User: What surface does this nanobody cover on its target, a bacterial RCK C-terminal domain-containing protein?

Target: MDYLELSPDISIVEMRAPKRYIGQSLAQADLRQKYGLTVIAVRRQDEMIINPPAEFVIEPGDELIVIGAMEGAEQLSE

Starting nanobody: QVQLVESGGGLVQAGGSLRLSCAASGNTFLLYIVGWYRQTPGSQRELVATIIMVRNREAGNTNYVDSVKGRFTISGDNAKNTVYLQMSSLKPEDTAVYYCNLNYYNPESGGLDEYWGQGTQVTVSS

This is the structural model for those sequences.
């Protein structure tokens, strides 16, 4: 599932972590401030990491499950 | 304030079945994620299954660890804010305390609010 619209202003999106954020913690990436998105889970290989902590470091191959406005998710994926 | 009520644990013979329930009291949630974890003495809690619950939608994305695939099914009832773990073909190695973990999206804060249940004992005899 790539995205799910919950309301006009809120969607859940599953996306590959952008290369520019690999090696950063979630605190450093600050996706809520920059894009209005909250990371609710990370899929790493076959493992689901629910509600990852701020110091969680994004690694290559991670898929981010985020919630927020679709425009923010589109900007993040550019 | 959210409260979680777990139920359905107990003693069962190998090959048997149990259904665990995790009921969340309080408001209707826009989105919440439930994980069932289990723990044996001397070990860390192990995630067993997850489900993403979305208001007004069929229960969505589920995930299972390999050791329970094909034997356990996680499901949800949005009208009751309740998630179930149907455990079938139980083995003695499934003996553990099972914990419900709930994270719901709080639109006011823009973050997730986390809650844990008290745990329910599952004992599978040979």
């Amino acid at each position: 599932m790539d995205y799910l619209e919950l309301s006009p202003d809120i969607s859940i999106v599953e996306m590959r972590a952008p290369k520019r954020y690999i090696g950063q913690s979630l605190a450093q990436a600050d996706l809520r401030q920059k894009y209005g998105l909250t990371v609710i889970a990370v899929r790493r290989q076959d493992e689901m990491i629910i509600n990852p902590p701020a110091e969680f470091v994004i690694e290559p191959g991670d898929e981010l499950i985020v919630i927020g406005a679709m425009e923010g998710a589109e900007q993040l994926s550019e | 304030q959210v409260q979680l009520v777990e139920s359905g644990g107990g003693l069962v013979q190998a090959g048997g079945s149990l259904r665990l329930s995790c009921a969340a009291s309080g408001n209707t949630f826009l989105l919440y994620i439930v994980g069932w974890y289990r723990q044996t003495p001397g070990s860390q809690r192990e995630l067993v299954a997850t489900i993403i619950m979305v208001r007004n939608r069929e229960a969505g994305n589920t995930n299972y660890v390999d050791s329970v695939k094909g034997r356990f099914t996680i499901s949800g009832d949005n009208a009751k804010n309740t998630v179930y773990l149907q455990m079938s073909s139980l083995k003695p190695e499934d003996t553990a305390v099972y914990y419900c973990n709930l994270n719901y999206y709080n639109p006011e804060s823009g973050g997730l609010d986390e809650y844990w249940g008290q745990g329910t004992q599952v004992t599978v005899s040979s």

Expert: It covers a largely hydrophobic face of strands, including target L4, L6, I10, I12, I40, I50 and I67, bordered by polar R32, T38 and N51. Structures and binding effects here all come from computation, with nothing measured. Numbering is sequential along each chain, not an antibody scheme. Each trial alters the parent sequence, the best nanobody so far.

User: In CDR3, L112 rests against target I40 and N51. Does L112Y gain or lose predicted affinity?

Expert: It loses a great deal, so the parent stays. No reliable pose emerges, perhaps because the ring is too bulky.

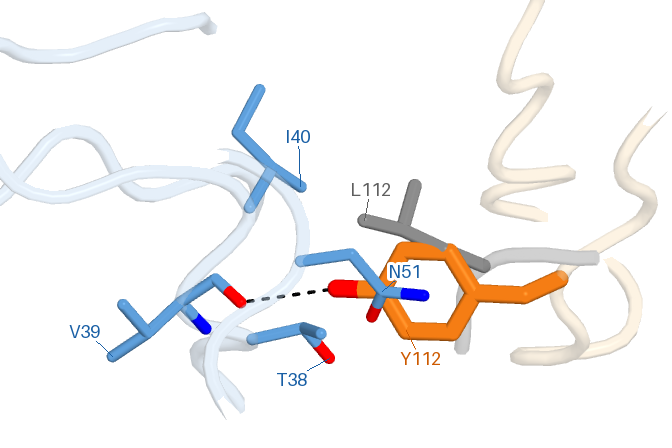
L112Y near target T38, V39, I40 and N51, with the old side chain gray, the new orange and target residues blue. Throughout, dashed lines are the polar contacts of just the one model drawn; some don't hold up in repeat predictions, and the text doesn't count them.

User: Which way does G110E/E114H push modelled binding? In CDR3, G110's backbone hydrogen-bonds to target T38, and E114 grazes target N51.

Expert: Downward. E110 adds a backbone bond to target R32 and H114 still grazes N51, but binder L30 loses target I10 and binder N103 its bond to N51. Those losses may outweigh the gain.

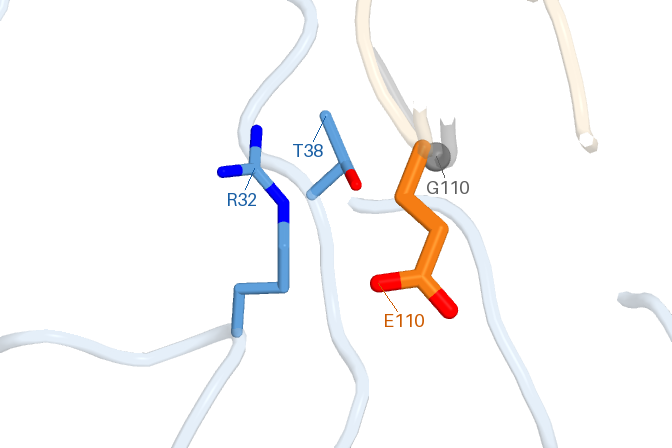
G110E beside target R32 and T38.

User: V54 in CDR2 contacts target L4 and L6, and Y105 in CDR3 contacts target I67. Does V54L/Y105N improve predicted binding?

Expert: No, it is far worse, with no dependable pose. Crowding by leucine or loss of the aromatic ring could be responsible.

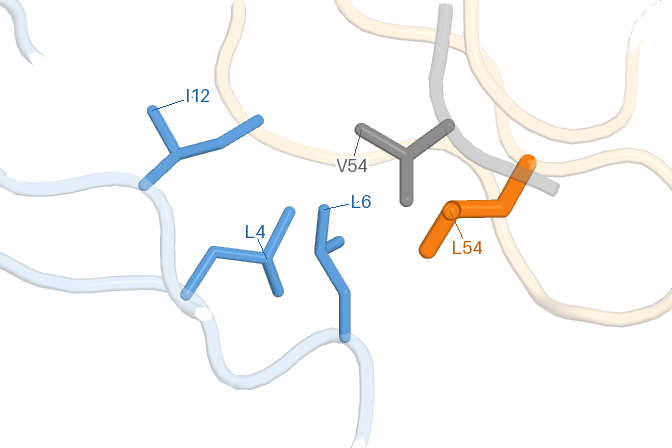
V54L among target L4, L6 and I12.

User: In CDR3, P107 has no steady contact, and G111 brushes target R32 and T38. I'm curious whether P107E/G111A holds the target more firmly in the model.

Expert: Yes, more firmly, and it becomes the parent. E107 only skims target I10, and A111 target R32, so contacts hardly explain it. The loop's shape may change.

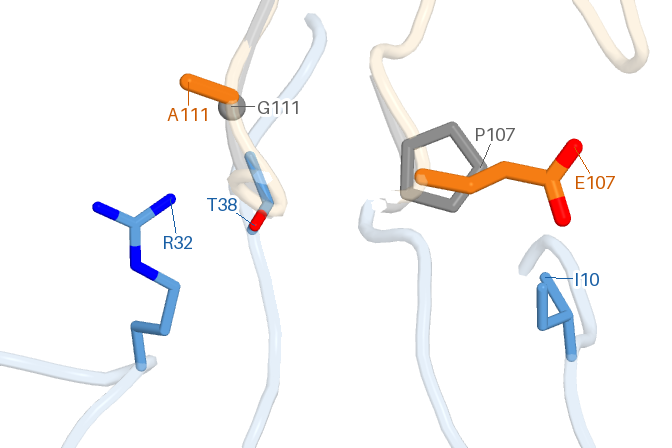
P107E/G111A with target I10, R32 and T38.

User: R57 in CDR2 lies against target L4 and hydrogen-bonds to target E5's backbone. Explain whether R57I gains or loses computed affinity.

Expert: Neither, so the parent stays. I57 keeps the L4 contact without the bond, suggesting that bond contributes little.

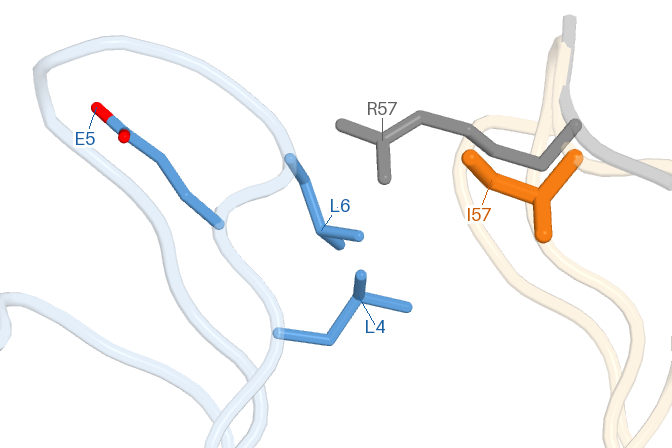
R57I near target L4, E5 and L6.

User: G110's backbone now bonds to target R32 and T38. In which direction does G110L push predicted binding?

Expert: Sharply upward, making a new parent. L110 keeps the T38 bond and packs against target R32 and G36, probably using the nonpolar stretch of arginine's side chain. Other contacts shift too, with binder I52 reaching target I50 and binder L31 leaving target L6.

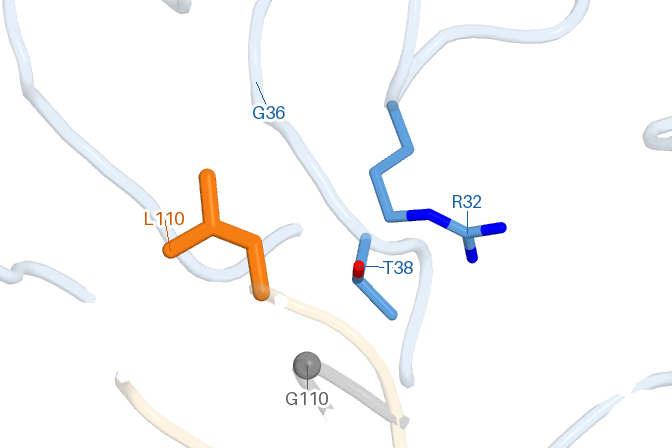
G110L with target R32, G36 and T38.

User: L31 in CDR1 contacts target I12, I40 and I67, while Y105 covers target I10 and I67. Does L31A/Y105R improve modelled binding?

Expert: No, it is much worse, and the pose becomes uncertain. Either shrinking the leucine or putting charge against isoleucines could spoil the packing.

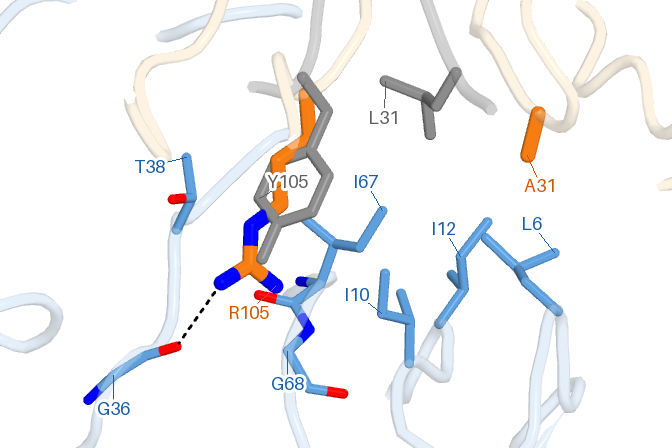
L31A/Y105R with target L6, I10, I12, G36, T38, I67 and G68.

User: In CDR3, N103 now just brushes target N51, and A111 leans on target R32. Is the target expected to be held more firmly with N103H/A111W?

Expert: No, about as firmly, so neither is kept. Both retain those contacts, while binder Y105 gains target T38 and binder L110 a backbone bond to R32. Position 111 seems to have room for bulk.

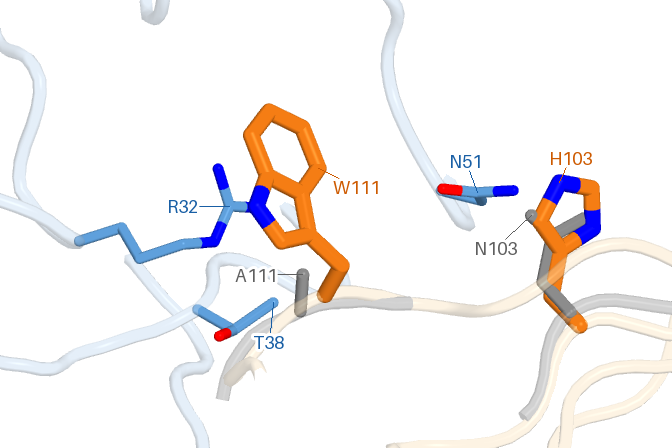
N103H/A111W near target R32, T38 and N51.

User: L30 in CDR1 touches target L6 and I10, and L110 touches target R32, G36 and T38. Does L30Q/L110I gain or lose predicted affinity?

Expert: It loses heavily. Q30 finds no steady partner, and I110 keeps R32 and T38 but misses G36. Polarity at 30 or isoleucine's branching near the backbone could be the cause.

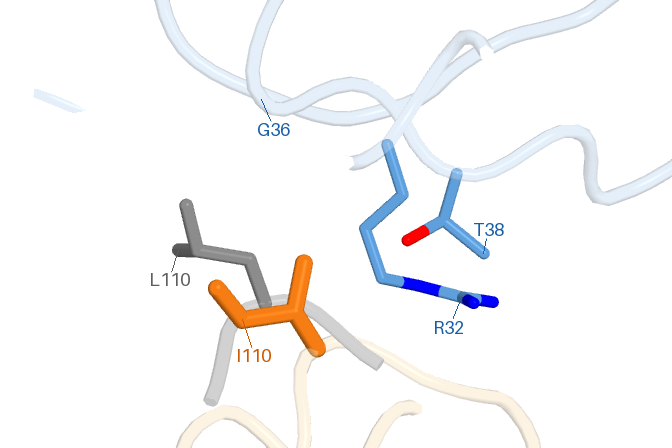
L110I beside target R32, G36 and T38.

User: L112 now sits against target T38. Where does L112R send computed binding?

Expert: Steeply downward, with no trustworthy pose. As with tyrosine, a longer side chain may not fit.

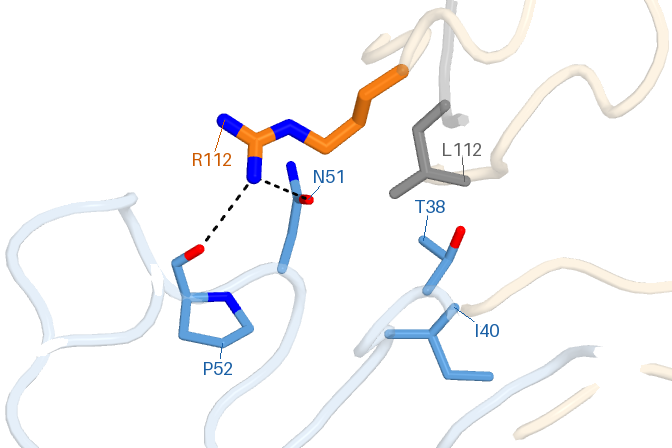
L112R near target T38, I40, N51 and P52.

User: I33 in CDR1 contacts target I50 and N51, and L112 contacts target T38. Does I33V/L112F improve predicted binding?

Expert: No, it is far worse, and no convincing pose forms. Phenylalanine fits the pattern of oversized residues at 112, though the shorter valine may contribute.

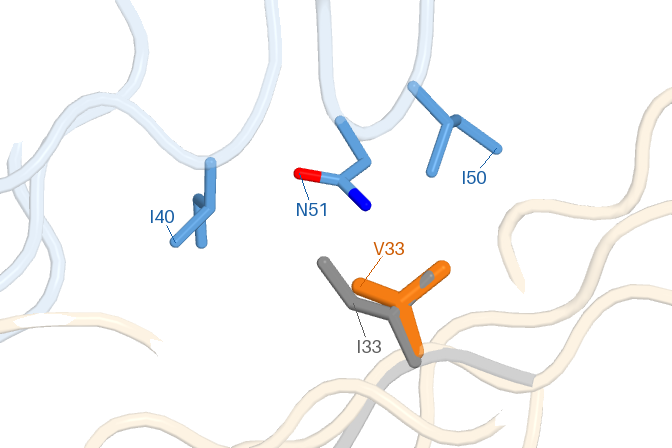
I33V, with the variant laid onto the earlier design's pose, near target I40, I50 and N51.

User: Y105 spans target I10 and I67. I'd appreciate your insight on whether Y105L binds more firmly in the model.

Expert: No, much less firmly. L105 reaches only I67, and binder L31 loses target I12 and I67, despite some gains elsewhere. Being hydrophobic seems insufficient here; the broad ring probably matters.

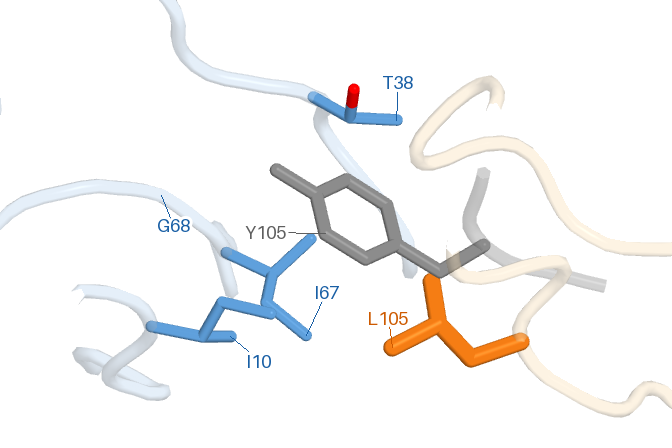
Y105L with target I10, T38, I67 and G68.

User: I52 in CDR2 touches target I50, and N103 grazes target N51. Does I52M/N103Q gain or lose predicted affinity?

Expert: It gains, and both replacements enter the parent. M52 spans target I40 and I50, Q103 hydrogen-bonds to N51, and binder framework residue N63 bonds to I50's backbone. Longer reach plausibly helps, though neither replacement can be credited alone.

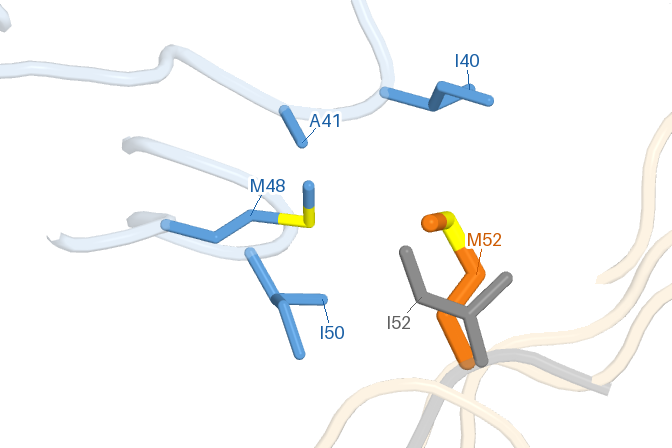
I52M among target I40, A41, M48 and I50.

User: I33 contacts target I50 and N51, and R57 contacts target L4. Which way does I33L/R57L move modelled binding?

Expert: Downward. L33 trades I50 for target I40, L57 scarcely reaches L4, and binder L110 loses target G36. Since 57 tolerates isoleucine, the altered shape at 33 is the likelier cause, though unproven.

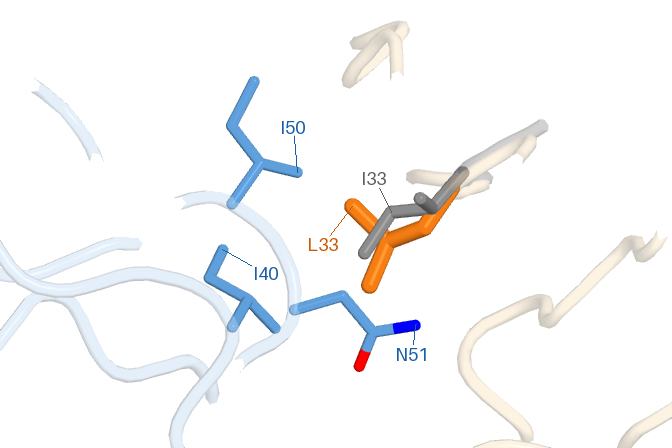
I33L near target I40, I50 and N51.

User: M52 covers target I40 and I50, while L110 meets target R32, G36 and T38. Does M52I/L110Q improve predicted binding?

Expert: No, it makes it worse. I52 loses I40, and Q110 retains only the backbone bond to T38. Reduced packing at either site could explain it.

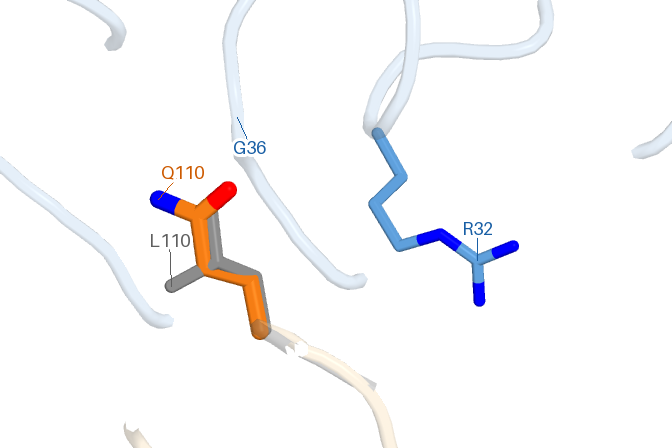
L110Q beside target R32 and G36.

User: R57 lies on target L4, and Y105 on target I10 and I67. I wonder whether R57E/Y105R is expected to bind more firmly.

Expert: No, far less firmly, without a credible pose. Every variant lacking Y105 fares badly, so its loss is the main suspect, though the charge reversal may add harm.

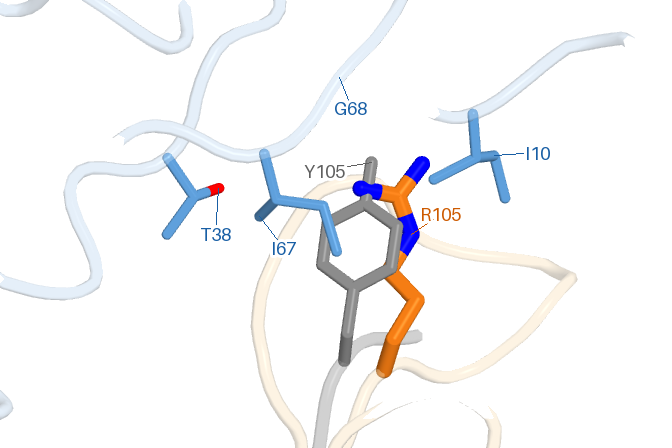
Y105R with target I10, T38, I67 and G68.

User: L31 contacts target I12, I40 and I67, and S109 in CDR3 skims target R32. Does L31W/S109R gain or lose computed affinity?

Expert: It loses a lot. Both keep their partners, but binder I33, M52 and V54 lose target N51, I40 and I12, respectively. Tryptophan may wedge the surfaces apart, or R109 may repel R32.

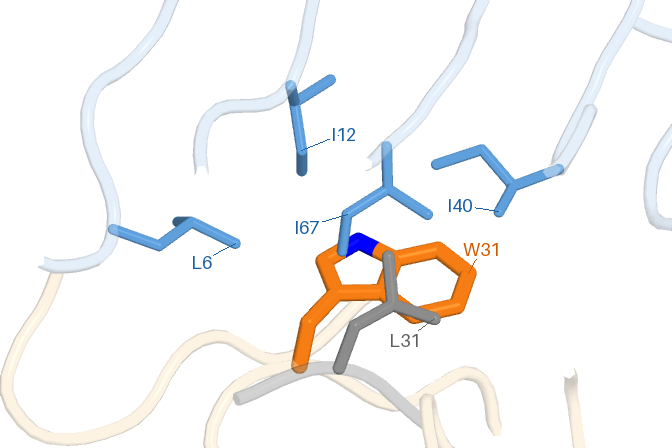
L31W among target L6, I12, I40 and I67.

User: T50 in CDR2 touches target I50. In which direction does T50L push predicted binding?

Expert: Nowhere much, so threonine stays. Leucine keeps that contact, while binder Q103 loses its bond to target N51. Extra hydrophobic surface may offset that loss.

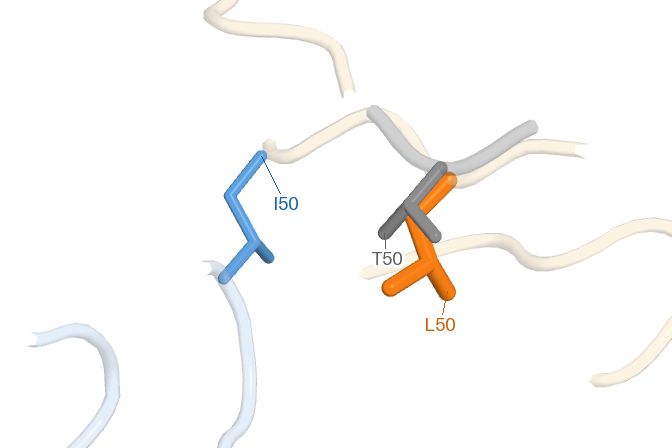
T50L against target I50.

User: L30 rests on target L6 and I10. Does L30F improve modelled binding?

Expert: No, it is worse. F30 keeps both and adds target S7, and binder E107 settles against I10. The contacts don't explain the drop.

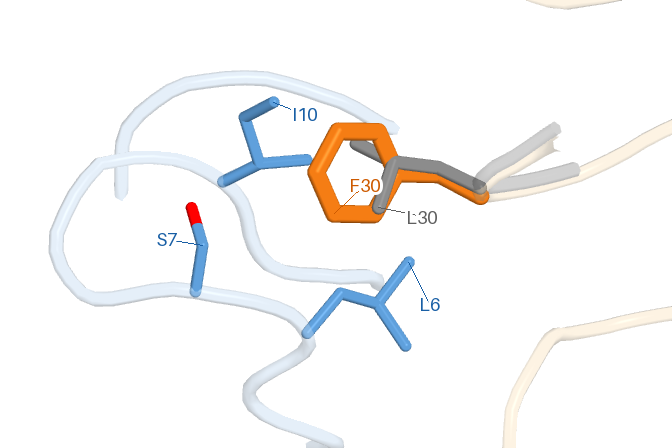
L30F near target L6, S7 and I10.

User: Which design comes out best?

Expert: The one carrying I52M/N103Q/P107E/G110L/G111A, predicted to bind far better than the start, with a confidently modelled interface.

Final nanobody: QVQLVESGGGLVQAGGSLRLSCAASGNTFLLYIVGWYRQTPGSQRELVATIMMVRNREAGNTNYVDSVKGRFTISGDNAKNTVYLQMSSLKPEDTAVYYCNLQYYNEESLALDEYWGQGTQVTVSS

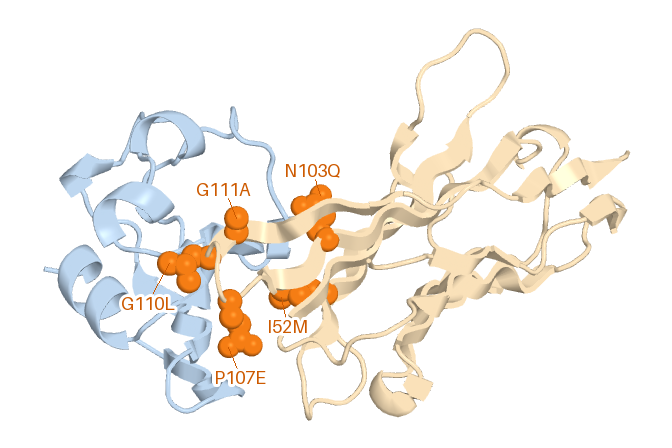
The final complex, with the target pale blue, the binder pale orange and side chains differing from the start as orange spheres.

User: What does this target want from a binder?

Expert: The predictions favor closely fitted hydrophobic side chains across its strands: binder L30 on target L6 and I10, L31 on target I12, I40 and I67, I33 on target I50, V54 on target L6 and I12, and aromatic Y105 on target I10 and I67. At the edge, they favor leucine at binder 110, against target R32 and G36 with a backbone bond to T38, and leucine at 112. Binder M52 and Q103 help as a pair, as do E107 and A111, while binder positions 50, 57 and 111 appear more tolerant.

The predictions argue against replacing Y105, enlarging L112 or putting phenylalanine at 30. Less certainly, since the evidence comes from paired replacements, they disfavor resizing L31, reshaping I33 and placing polar residues at 30 or 110.